The target was a bacterial protein containing a cupin type-2 domain, a fold built around a small β-barrel. The modelled binding site spanned several of its strands and the neighbouring loops.

Target sequence: MHDNEASATAPLQSFILTLPGPEVPYFPILSPPQSVTMRSGLVTLQMGGSVGEHSTKDNEEILVILEGAGEVEAAGYGRRPVKAGQVVFIPPATVHNVYNTDAAPLRYVFIVARAV

Starting binder, a nanobody: QVQLQESGGGLVQSGGSLRLSCAASRNLFGFLRMGWYRQAPGNQRELVASIDNVGITNYVDSVKGRFTISRDIAENTVYLQMNSLNPEDTAVYYCKGELHGYYYDEDYWGKGTQVTVSS

The two are predicted to dock like this:
Amino acid sequence: MHDNEASATAPLQSFILTLPGPEVPYFPILSPPQSVTMRSGLVTLQMGGSVGEHSTKDNEEILVILEGAGEVEAAGYGRRPVKAGQVVFIPPATVHNVYNTDAAPLRYVFIVARAV
Amino acid sequence: QVQLQESGGGLVQSGGSLRLSCAASRNLFGFLRMGWYRQAPGNQRELVASIDNVGITNYVDSVKGRFTISRDIAENTVYLQMNSLNPEDTAVYYCKGELHGYYYDEDYWGKGTQVTVSS
Repeated sequence: MHDNEASATAPLQSFILTLPGPEVPYFPILSPPQSVTMRSGLVTLQMGGSVGEHSTKDNEEILVILEGAGEVEAAGYGRRPVKAGQVVFIPPATVHNVYNTDAAPLRYVFIVARAV
Repeated sequence: QVQLQESGGGLVQSGGSLRLSCAASRNLFGFLRMGWYRQAPGNQRELVASIDNVGITNYVDSVKGRFTISRDIAENTVYLQMNSLNPEDTAVYYCKGELHGYYYDEDYWGKGTQVTVSS
């Protein structure tokens, strides 16, 4: 049984969120039921770290690189450098990973939306 | 493994106040929402108050104006200030944390703390 009945009783609200500092390795920005479909979070990777290999599955994903530099690895694309100011698109059903190859923290926001 | 530990419950006379605390075994930034629920004998567990990652709070109607949920990020603790207590507030109060990861969500519950309001 789906839980849609409970979520239908409250309207979604707009909000402004201040992102925490680099000492926080992961910070959820929003998820359903705060949103209809989108999920987003802030990832902070210290030197030598990675987010870990995973798949977008039924979603499509954008990464917005806020600070630092590193590499994105994605199936069918290879392992490519990224740095602050760049945006990465990852299509559905794509195994990928993000690595911090720099001394400074690599910080990015991901936004995931249902594609299929 | 995340653990939530409630404290601050007890016996109080009608009209009194109590402050419940919920200490988390990790920083609070990973929780999308934290909240307090209560369960009186013979009833289902009900939401009392919640606070999410942006600071938006929600309260069940019966406690609005009397209870205040808050959090202290530095102490990894969520509070429920309960004022103007009445006997209908008697229940076991549970802390809940909704931990949201990149692709995984997990709910954590404390073991509860008894609040008893005498007339």

Residues are numbered sequentially along each chain, not by an antibody scheme. All structures and binding effects were computed, and none was measured. Each mutant was made from the current lead and compared with it. The first lead was the starting nanobody, which the model could not place reliably on the target.

## Mutant 1: position 56

The first mutation changed isoleucine 56 to histidine in CDR2, the nanobody's second binding loop. Without a reliable pose, the isoleucine had no assignable contacts. The change was predicted to be neutral and was not kept. His56 lay against target Gln13 and hydrogen-bonded to it, so a new hydrogen bond did not guarantee a predicted gain.

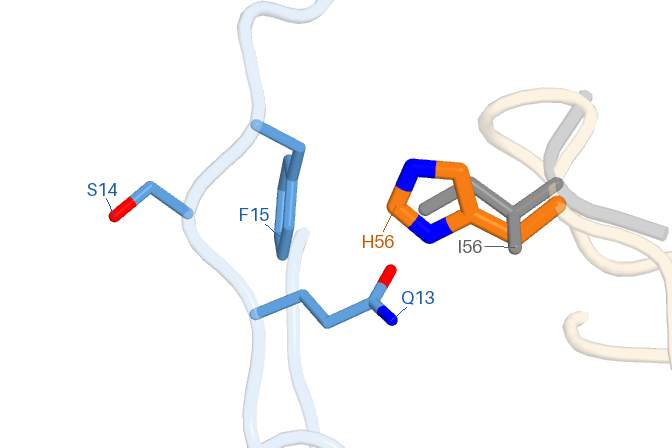
Isoleucine 56 to histidine, with the old side chain in gray, the new one in orange and target Gln13, Ser14 and Phe15 in blue. The close-ups each come from a single predicted structure, whose polar contacts are dashed; some don't hold up in repeat predictions, and the text doesn't count them.

## Mutant 2: position 56

The same starting design next received isoleucine 56 to valine. Predicted binding was stronger, and this mutant became the current lead. Val56, one carbon smaller, made no persistent contact with the target, so its contacts did not explain the gain.

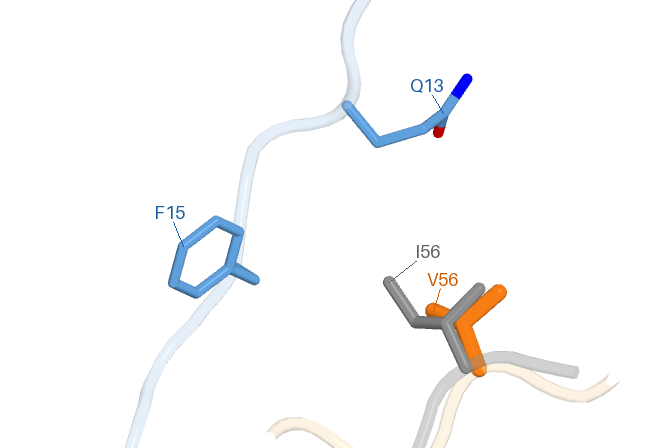
Isoleucine 56 to valine, with target Gln13 and Phe15.

## Mutant 3: position 54

Valine 54 to isoleucine enlarged a CDR2 side chain that rested on target Phe15 and Leu17. The result was a predicted loss. Ile54 touched only Phe15, suggesting that the extra carbon fitted this hydrophobic patch less well in this particular background.

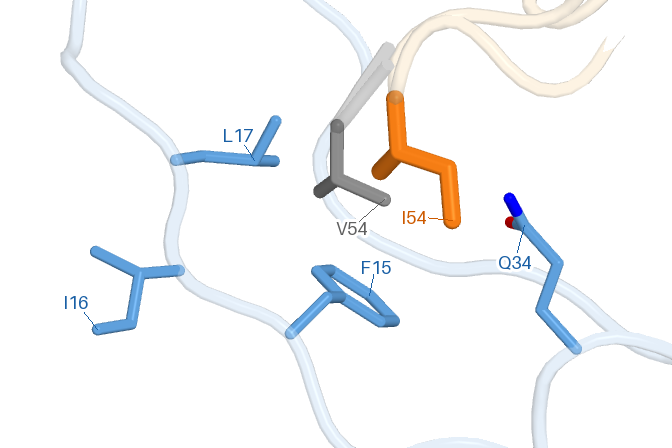
Valine 54 to isoleucine, with target Phe15, Ile16, Leu17 and Gln34.

## Mutant 4: positions 53, 54 and 100

This mutant combined asparagine 53 to threonine and valine 54 to alanine in CDR2 with histidine 100 to phenylalanine in CDR3. Asn53 had touched target Phe27 and hydrogen-bonded to Gln34 and the backbone of Pro28 and Ile29. Val54 had covered the hydrophobic patch, while His100 had bonded to target Ser31 and, through its own backbone, Tyr26.

The mutant was far less likely to bind, by the model, and had no dependable pose. Lost hydrogen bonds were a plausible cause, although no single mutation could be blamed.

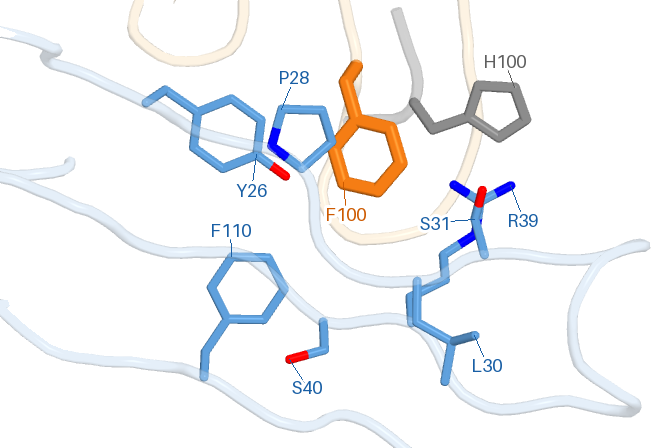
Histidine 100 to phenylalanine, with target residues including Tyr26, Pro28 and Ser31.

## Mutant 5: positions 28, 53 and 100

Asparagine 53 to threonine and histidine 100 to phenylalanine returned alongside leucine 28 to threonine in CDR1, where the leucine had grazed target Pro25 and Tyr26. Predicted binding was much weaker, again without a reliable pose. Since the nanobody retained Val54 this time, suspicion fell on the two shared mutations.

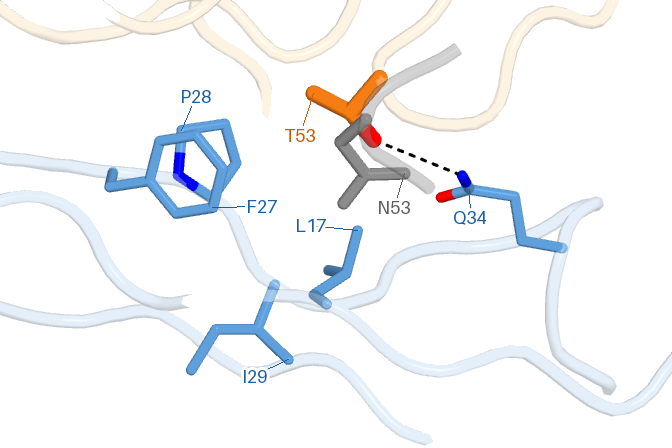
Asparagine 53 to threonine, with target residues including Phe27, Pro28, Ile29 and Gln34.

## Mutant 6: positions 29 and 52

Phenylalanine 29 to valine in CDR1 was paired with aspartate 52 to histidine in CDR2. Phe29 had leaned on target Tyr26, and Asp52 had brushed target Gln34. The pair was predicted to be highly deleterious. The model could not settle on a pose, leaving no contacts with which to tell the two effects apart.

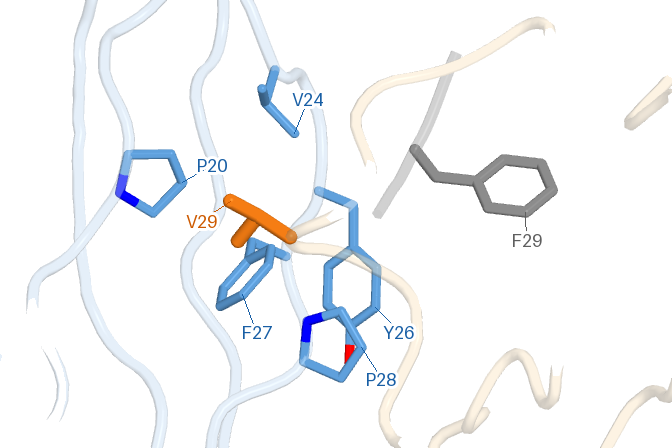
Phenylalanine 29 to valine, overlaid on the current lead's pose near target Val24, Tyr26 and Phe27.

## Mutant 7: positions 28, 54 and 100

Each binding loop received one mutation: leucine 28 to lysine, valine 54 to isoleucine and histidine 100 to glutamine. The old residues had, respectively, skimmed target Pro25 and Tyr26, covered Phe15 and Leu17, and bonded to Tyr26 and Ser31. A large predicted gain made this the current lead, with all three mutations carried forward.

Gln100 hydrogen-bonded to target Tyr26, Ser31 and the backbone of Leu30 and Ser40, while nestling against Tyr26 and Pro28. Lys28 bonded to the backbone of target Val51, and Ile54 now reached both target Phe15 and Leu17. Elsewhere, nanobody Tyr102, Tyr103 and Asp105 gained contacts, while Gly30, Leu32 and Leu99 lost some. Glutamine's flexible amide, which both donates and accepts hydrogen bonds, probably suited the target's exposed backbone, but its contribution was not isolated.

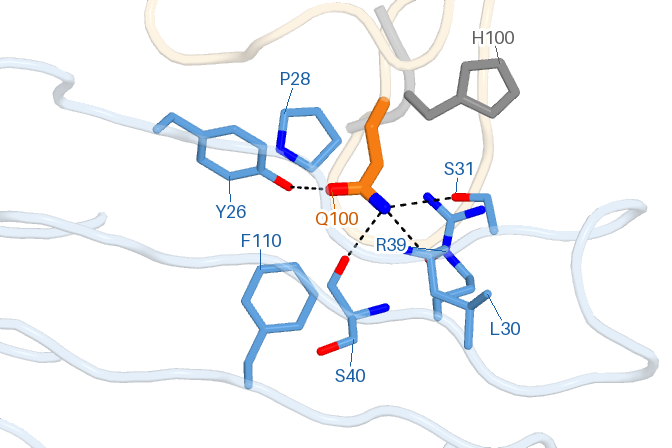
Histidine 100 to glutamine, with target residues including Tyr26, Leu30, Ser31 and Ser40.

## Mutant 8: positions 29 and 56

Phenylalanine 29 to valine was combined with valine 56 to arginine. Phe29 had rested on target Tyr26, whereas Val56 had no regular partner. The combination was predicted to be very harmful. Arg56 bonded to target Gln13, but Val29 scarcely reached target Tyr26, and nanobody Gln100 stopped packing against that ring. Looser packing there may have outweighed the new bond.

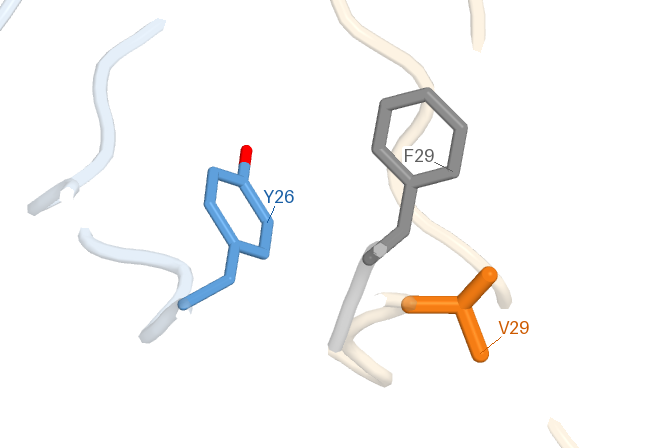
Phenylalanine 29 to valine, with target Tyr26.

## Mutant 9: positions 29 and 98

Phenylalanine 29 to valine, beside target Tyr26, now accompanied glutamate 98 to leucine, at a CDR3 position without lasting target contact. The pair was predicted to be harmless, and the current lead stayed. Val29 again only grazed target Tyr26, and Leu98 found no partner. However, nanobody Gln100 kept its packing, Leu32 reached target Leu30, and Tyr103 rearranged its contacts. Any cost of the smaller residue at 29 apparently depended on the accompanying mutation.

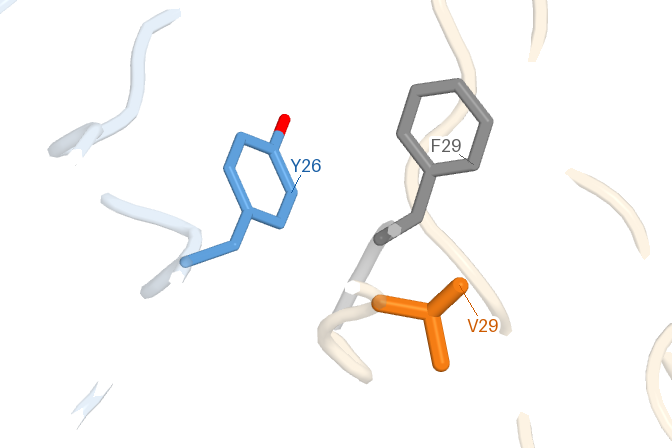
Phenylalanine 29 to valine, beside target Tyr26.

## Mutant 10: positions 56 and 98

Valine 56 to arginine and glutamate 98 to leucine replaced two residues that had no consistent target contact. This mutant was more likely to bind, by the model, and became the current lead.

Arg56 only brushed target Gln13 and Gln34, and Leu98 remained without a partner. Nanobody Tyr103 traded contacts with target Asn59, Glu61 and Val112 for packing against Lys57 and a bond to the Ser55 backbone. The benefit may have been indirect, though a similar rearrangement in mutant 9 had brought no predicted gain.

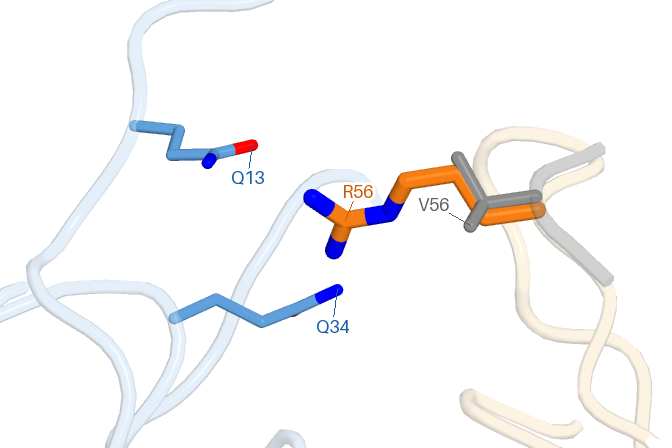
Valine 56 to arginine, with target Gln13 and Gln34.

## Mutant 11: position 28

Lysine 28 to arginine altered the residue that bonded to the backbone of target Val51. Predicted binding was essentially unchanged, and lysine stayed. Arg28 made the same bond, suggesting that either long, positively charged donor could serve.

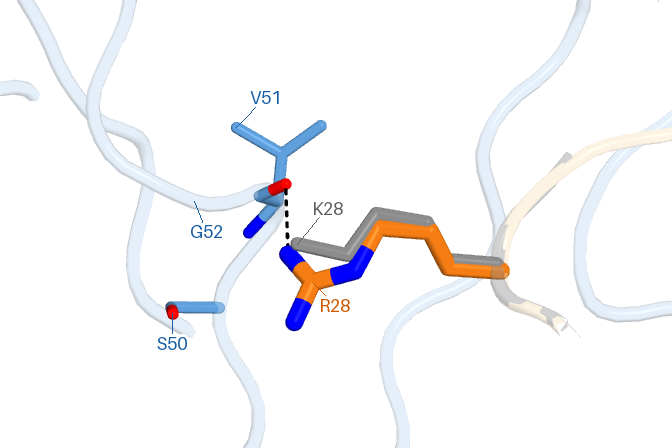
Lysine 28 to arginine, with target Ser50, Val51 and Gly52.

## Mutant 12: positions 54, 102 and 103

Isoleucine 54 to proline came with two CDR3 mutations, tyrosine 102 to threonine and tyrosine 103 to phenylalanine. Ile54 had covered target Phe15 and Leu17. Between them, the tyrosines had lain against target Val51, His54, Ser55 and Lys57 and bonded to that loop's backbone.

The set was predicted to be deleterious. Pro54 retained only target Phe15, Thr102 only its backbone bond to target Arg39, and Phe103 only target Lys57. Reduced packing and the loss of both tyrosine hydroxyls probably outweighed new contacts elsewhere with target Phe15 and Pro20.

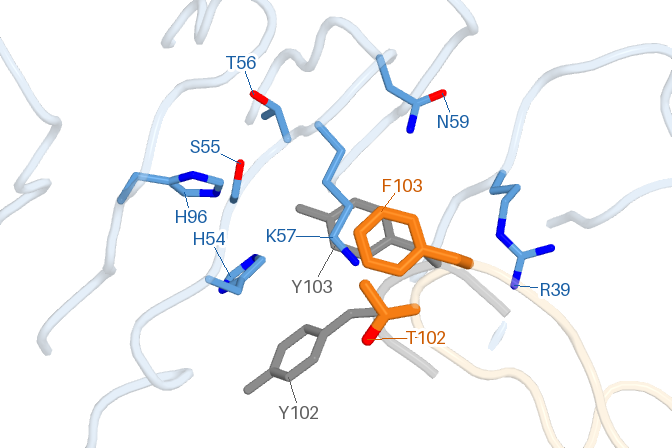
Tyrosine 102 to threonine and tyrosine 103 to phenylalanine, with target residues including Arg39, His54, Ser55 and Lys57.

## Mutant 13: positions 31, 53 and 107

The mutations were phenylalanine 31 to tryptophan in CDR1, asparagine 53 to tyrosine in CDR2 and aspartate 107 to phenylalanine in CDR3. Phe31 and Asp107 had lightly touched target Pro28 and His2, respectively, while Asn53 had bonded to target Pro28, Ile29 and Gln34.

A large predicted loss followed. Trp31 still grazed target Pro28, and Phe107 had no stable contact. Tyr53 pressed against target Pro28 and Ile29 but kept only the Ile29 bond. A ring may have been a poor substitute for the compact amide, though the other mutations could also have contributed.

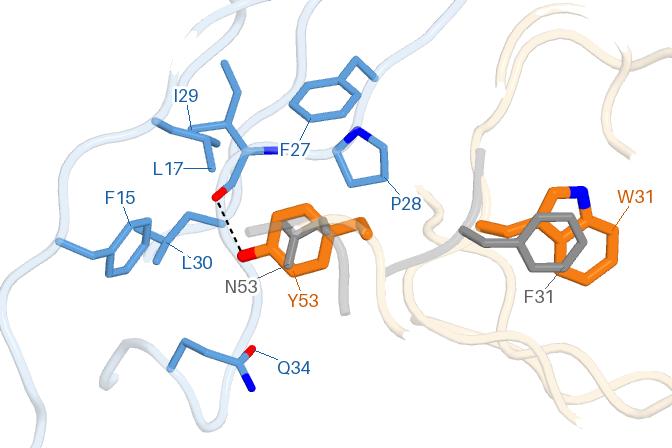
Asparagine 53 to tyrosine and phenylalanine 31 to tryptophan, with target residues including Pro28, Ile29 and Gln34.

## Mutant 14: positions 32, 53 and 101

Leucine 32 to phenylalanine, asparagine 53 to threonine and glycine 101 to tryptophan were tried together. Leu32 in CDR1 had sat against target Pro28, Leu30 and Ser31, Asn53 had made the bonds just described, and the Gly101 backbone in CDR3 had bonded to target Arg39.

Predicted binding was far weaker. Phe32 exchanged target Leu30 for Gln34, and Trp101 kept its backbone bond. Thr53 merely touched target Phe27, and nanobody Tyr102 and Tyr103 lost their bonds to the target backbone. Threonine seemed unable to replace asparagine's hydrogen bonds, but it was never tested alone.

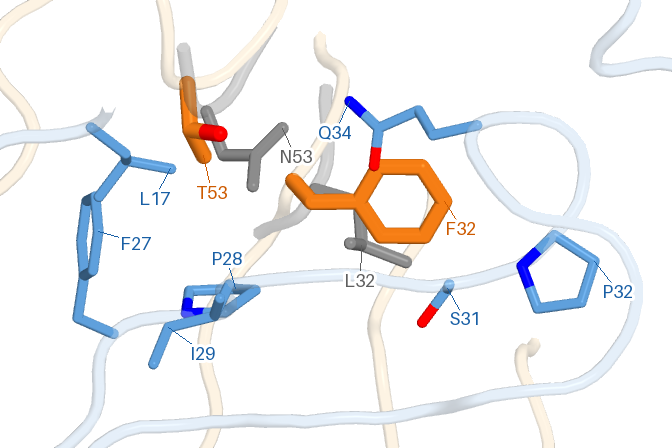
Leucine 32 to phenylalanine and asparagine 53 to threonine, with target residues including Phe27, Pro28, Ser31 and Gln34.

## Mutant 15: position 31

Phenylalanine 31 to glutamine changed a residue with only a glancing contact to target Pro28. This single mutation was predicted to be strongly deleterious, and the pose became uncertain. So light a contact did not explain the loss. The ring may instead have supported the shape of CDR1.

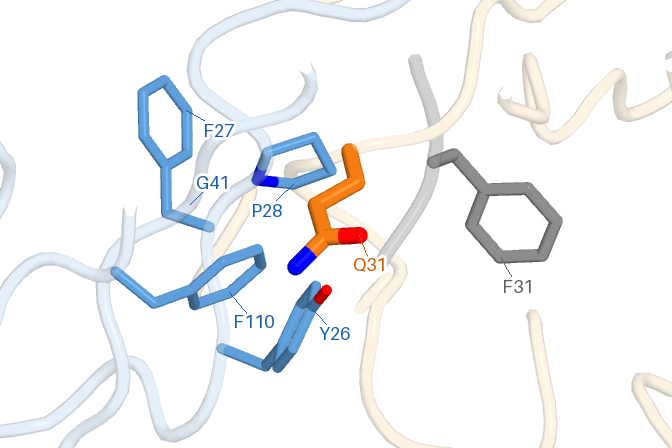
Phenylalanine 31 to glutamine, overlaid on the current lead's pose near target Tyr26, Phe27 and Pro28.

## Mutant 16: positions 52 and 107

Aspartate 52 to phenylalanine and aspartate 107 to asparagine replaced acidic residues that had skimmed target Gln34 and His2, respectively. The mutant was less likely to bind, by the model. Neither new residue held a target contact, although nanobody Tyr37 gained packing against target Asp3. These small changes offered no clear explanation.

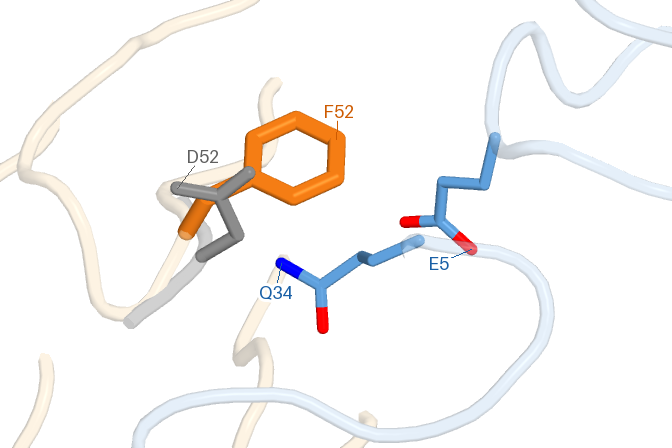
Aspartate 52 to phenylalanine, with target Glu5 and Gln34.

## Mutant 17: position 56

Arginine 56 to asparagine shortened a side chain that had just reached target Gln13 and Gln34. The mutation was predicted to be neutral, so arginine remained. Asn56 had no lasting contact, implying that the current lead depended little on arginine's charge or reach.

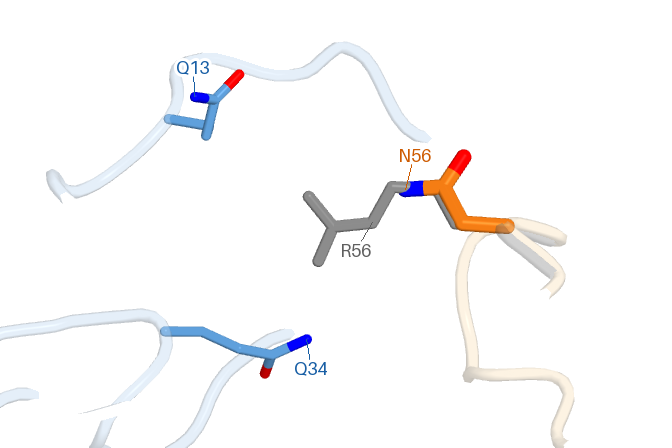
Arginine 56 to asparagine, with target Gln13 and Gln34.

## Mutant 18: positions 32, 58 and 96

This mutant carried leucine 32 to alanine, asparagine 58 to serine in CDR2 and lysine 96 to tyrosine in CDR3. Leu32 had covered target Pro28, Leu30 and Ser31, Asn58 had brushed target Glu5, and Lys96 had formed a salt bridge with target Asp3.

The predicted loss was large. Ala32 hardly reached target Pro28, and Ser58 and Tyr96 had no steady partners. Nanobody Tyr102 and Tyr103 also lost their bonds to the target backbone. Removing both hydrophobic packing and a charge pair was the likely cause.

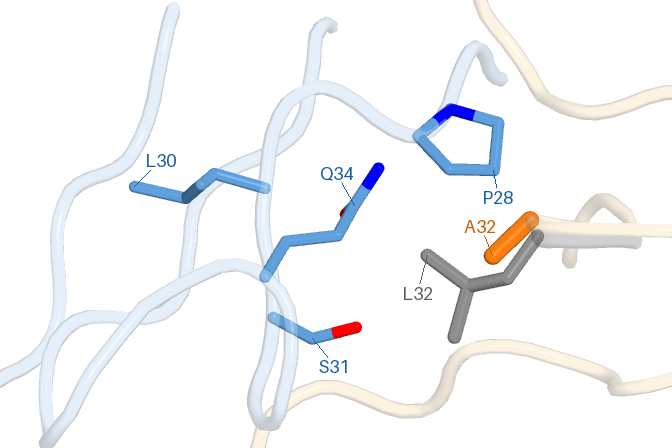
Leucine 32 to alanine, with target Pro28, Leu30, Ser31 and Gln34.

## Mutant 19: position 100

Glutamine 100 to arginine changed the residue that had bonded to target Tyr26, Leu30, Ser31 and Ser40. It was predicted to be very harmful. The pose shifted, and Arg100 made only a backbone bond to target Tyr26. Nanobody Phe29, Ile73 and Tyr102 also lost contacts, though Tyr102 found new ones with target Phe110 and Val112. Arginine was probably too long for this space, and its side chain could not accept hydrogen bonds as glutamine's could.

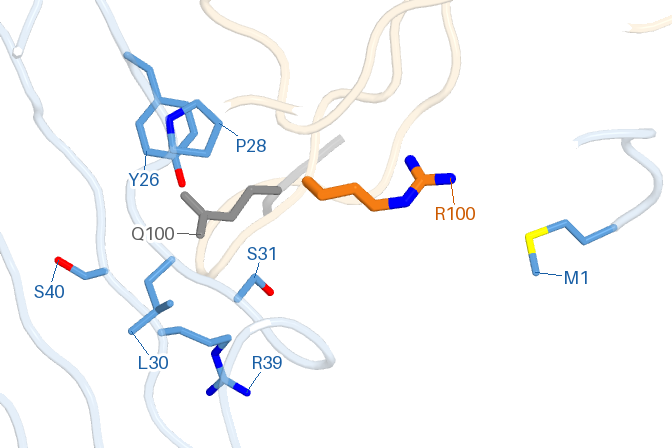
Glutamine 100 to arginine, with target residues including Tyr26, Leu30, Ser31, Arg39 and Ser40.

## What the predictions favored

The best design was mutant 10, with a confidently modelled interface and far stronger predicted binding than the start. It carried leucine 28 to lysine, valine 54 to isoleucine, isoleucine 56 to arginine, glutamate 98 to leucine and histidine 100 to glutamine.

Final sequence: QVQLQESGGGLVQSGGSLRLSCAASRNKFGFLRMGWYRQAPGNQRELVASIDNIGRTNYVDSVKGRFTISRDIAENTVYLQMNSLNPEDTAVYYCKGLLQGYYYDEDYWGKGTQVTVSS

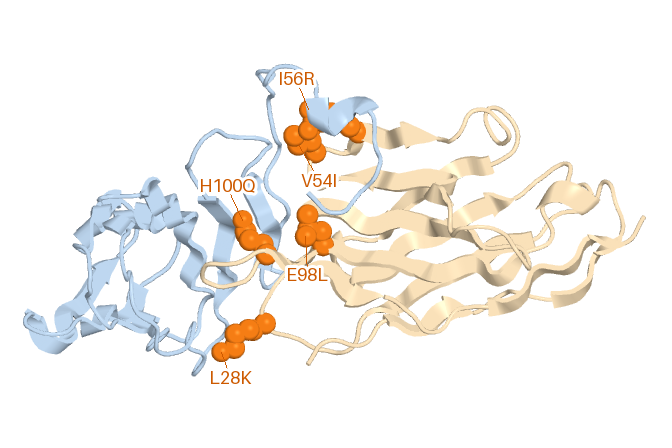
The final complex, with the target in pale blue, the nanobody in pale orange and side chains that differ from the start as orange spheres.

The predictions favored a binder that met the target's exposed backbone with neutral amides: Asn53 for target Pro28 and Ile29, and Gln100 for target Leu30 and Ser40. Around these, they favored hydrophobic side chains, with Phe29 on target Tyr26, Leu32 on target Pro28 and Leu30, and valine or isoleucine at 54, depending on background, on target Phe15 and Leu17. Tyrosines at 102 and 103, with lysine or arginine at 28, held the target loop from Val51 to Lys57. Salt bridges joined nanobody Arg33 and Lys96 to target Asp3, and nanobody Asp105 to target Arg39. Binder position 56 accepted varied side chains.

The clearest changes to avoid were arginine at 100 and glutamine at 31, each a large predicted loss on its own. The predictions also disfavored replacing the binder's Leu32, Asp52, Asn53, Lys96, Tyr102 or Tyr103, although that evidence came only from combined mutations.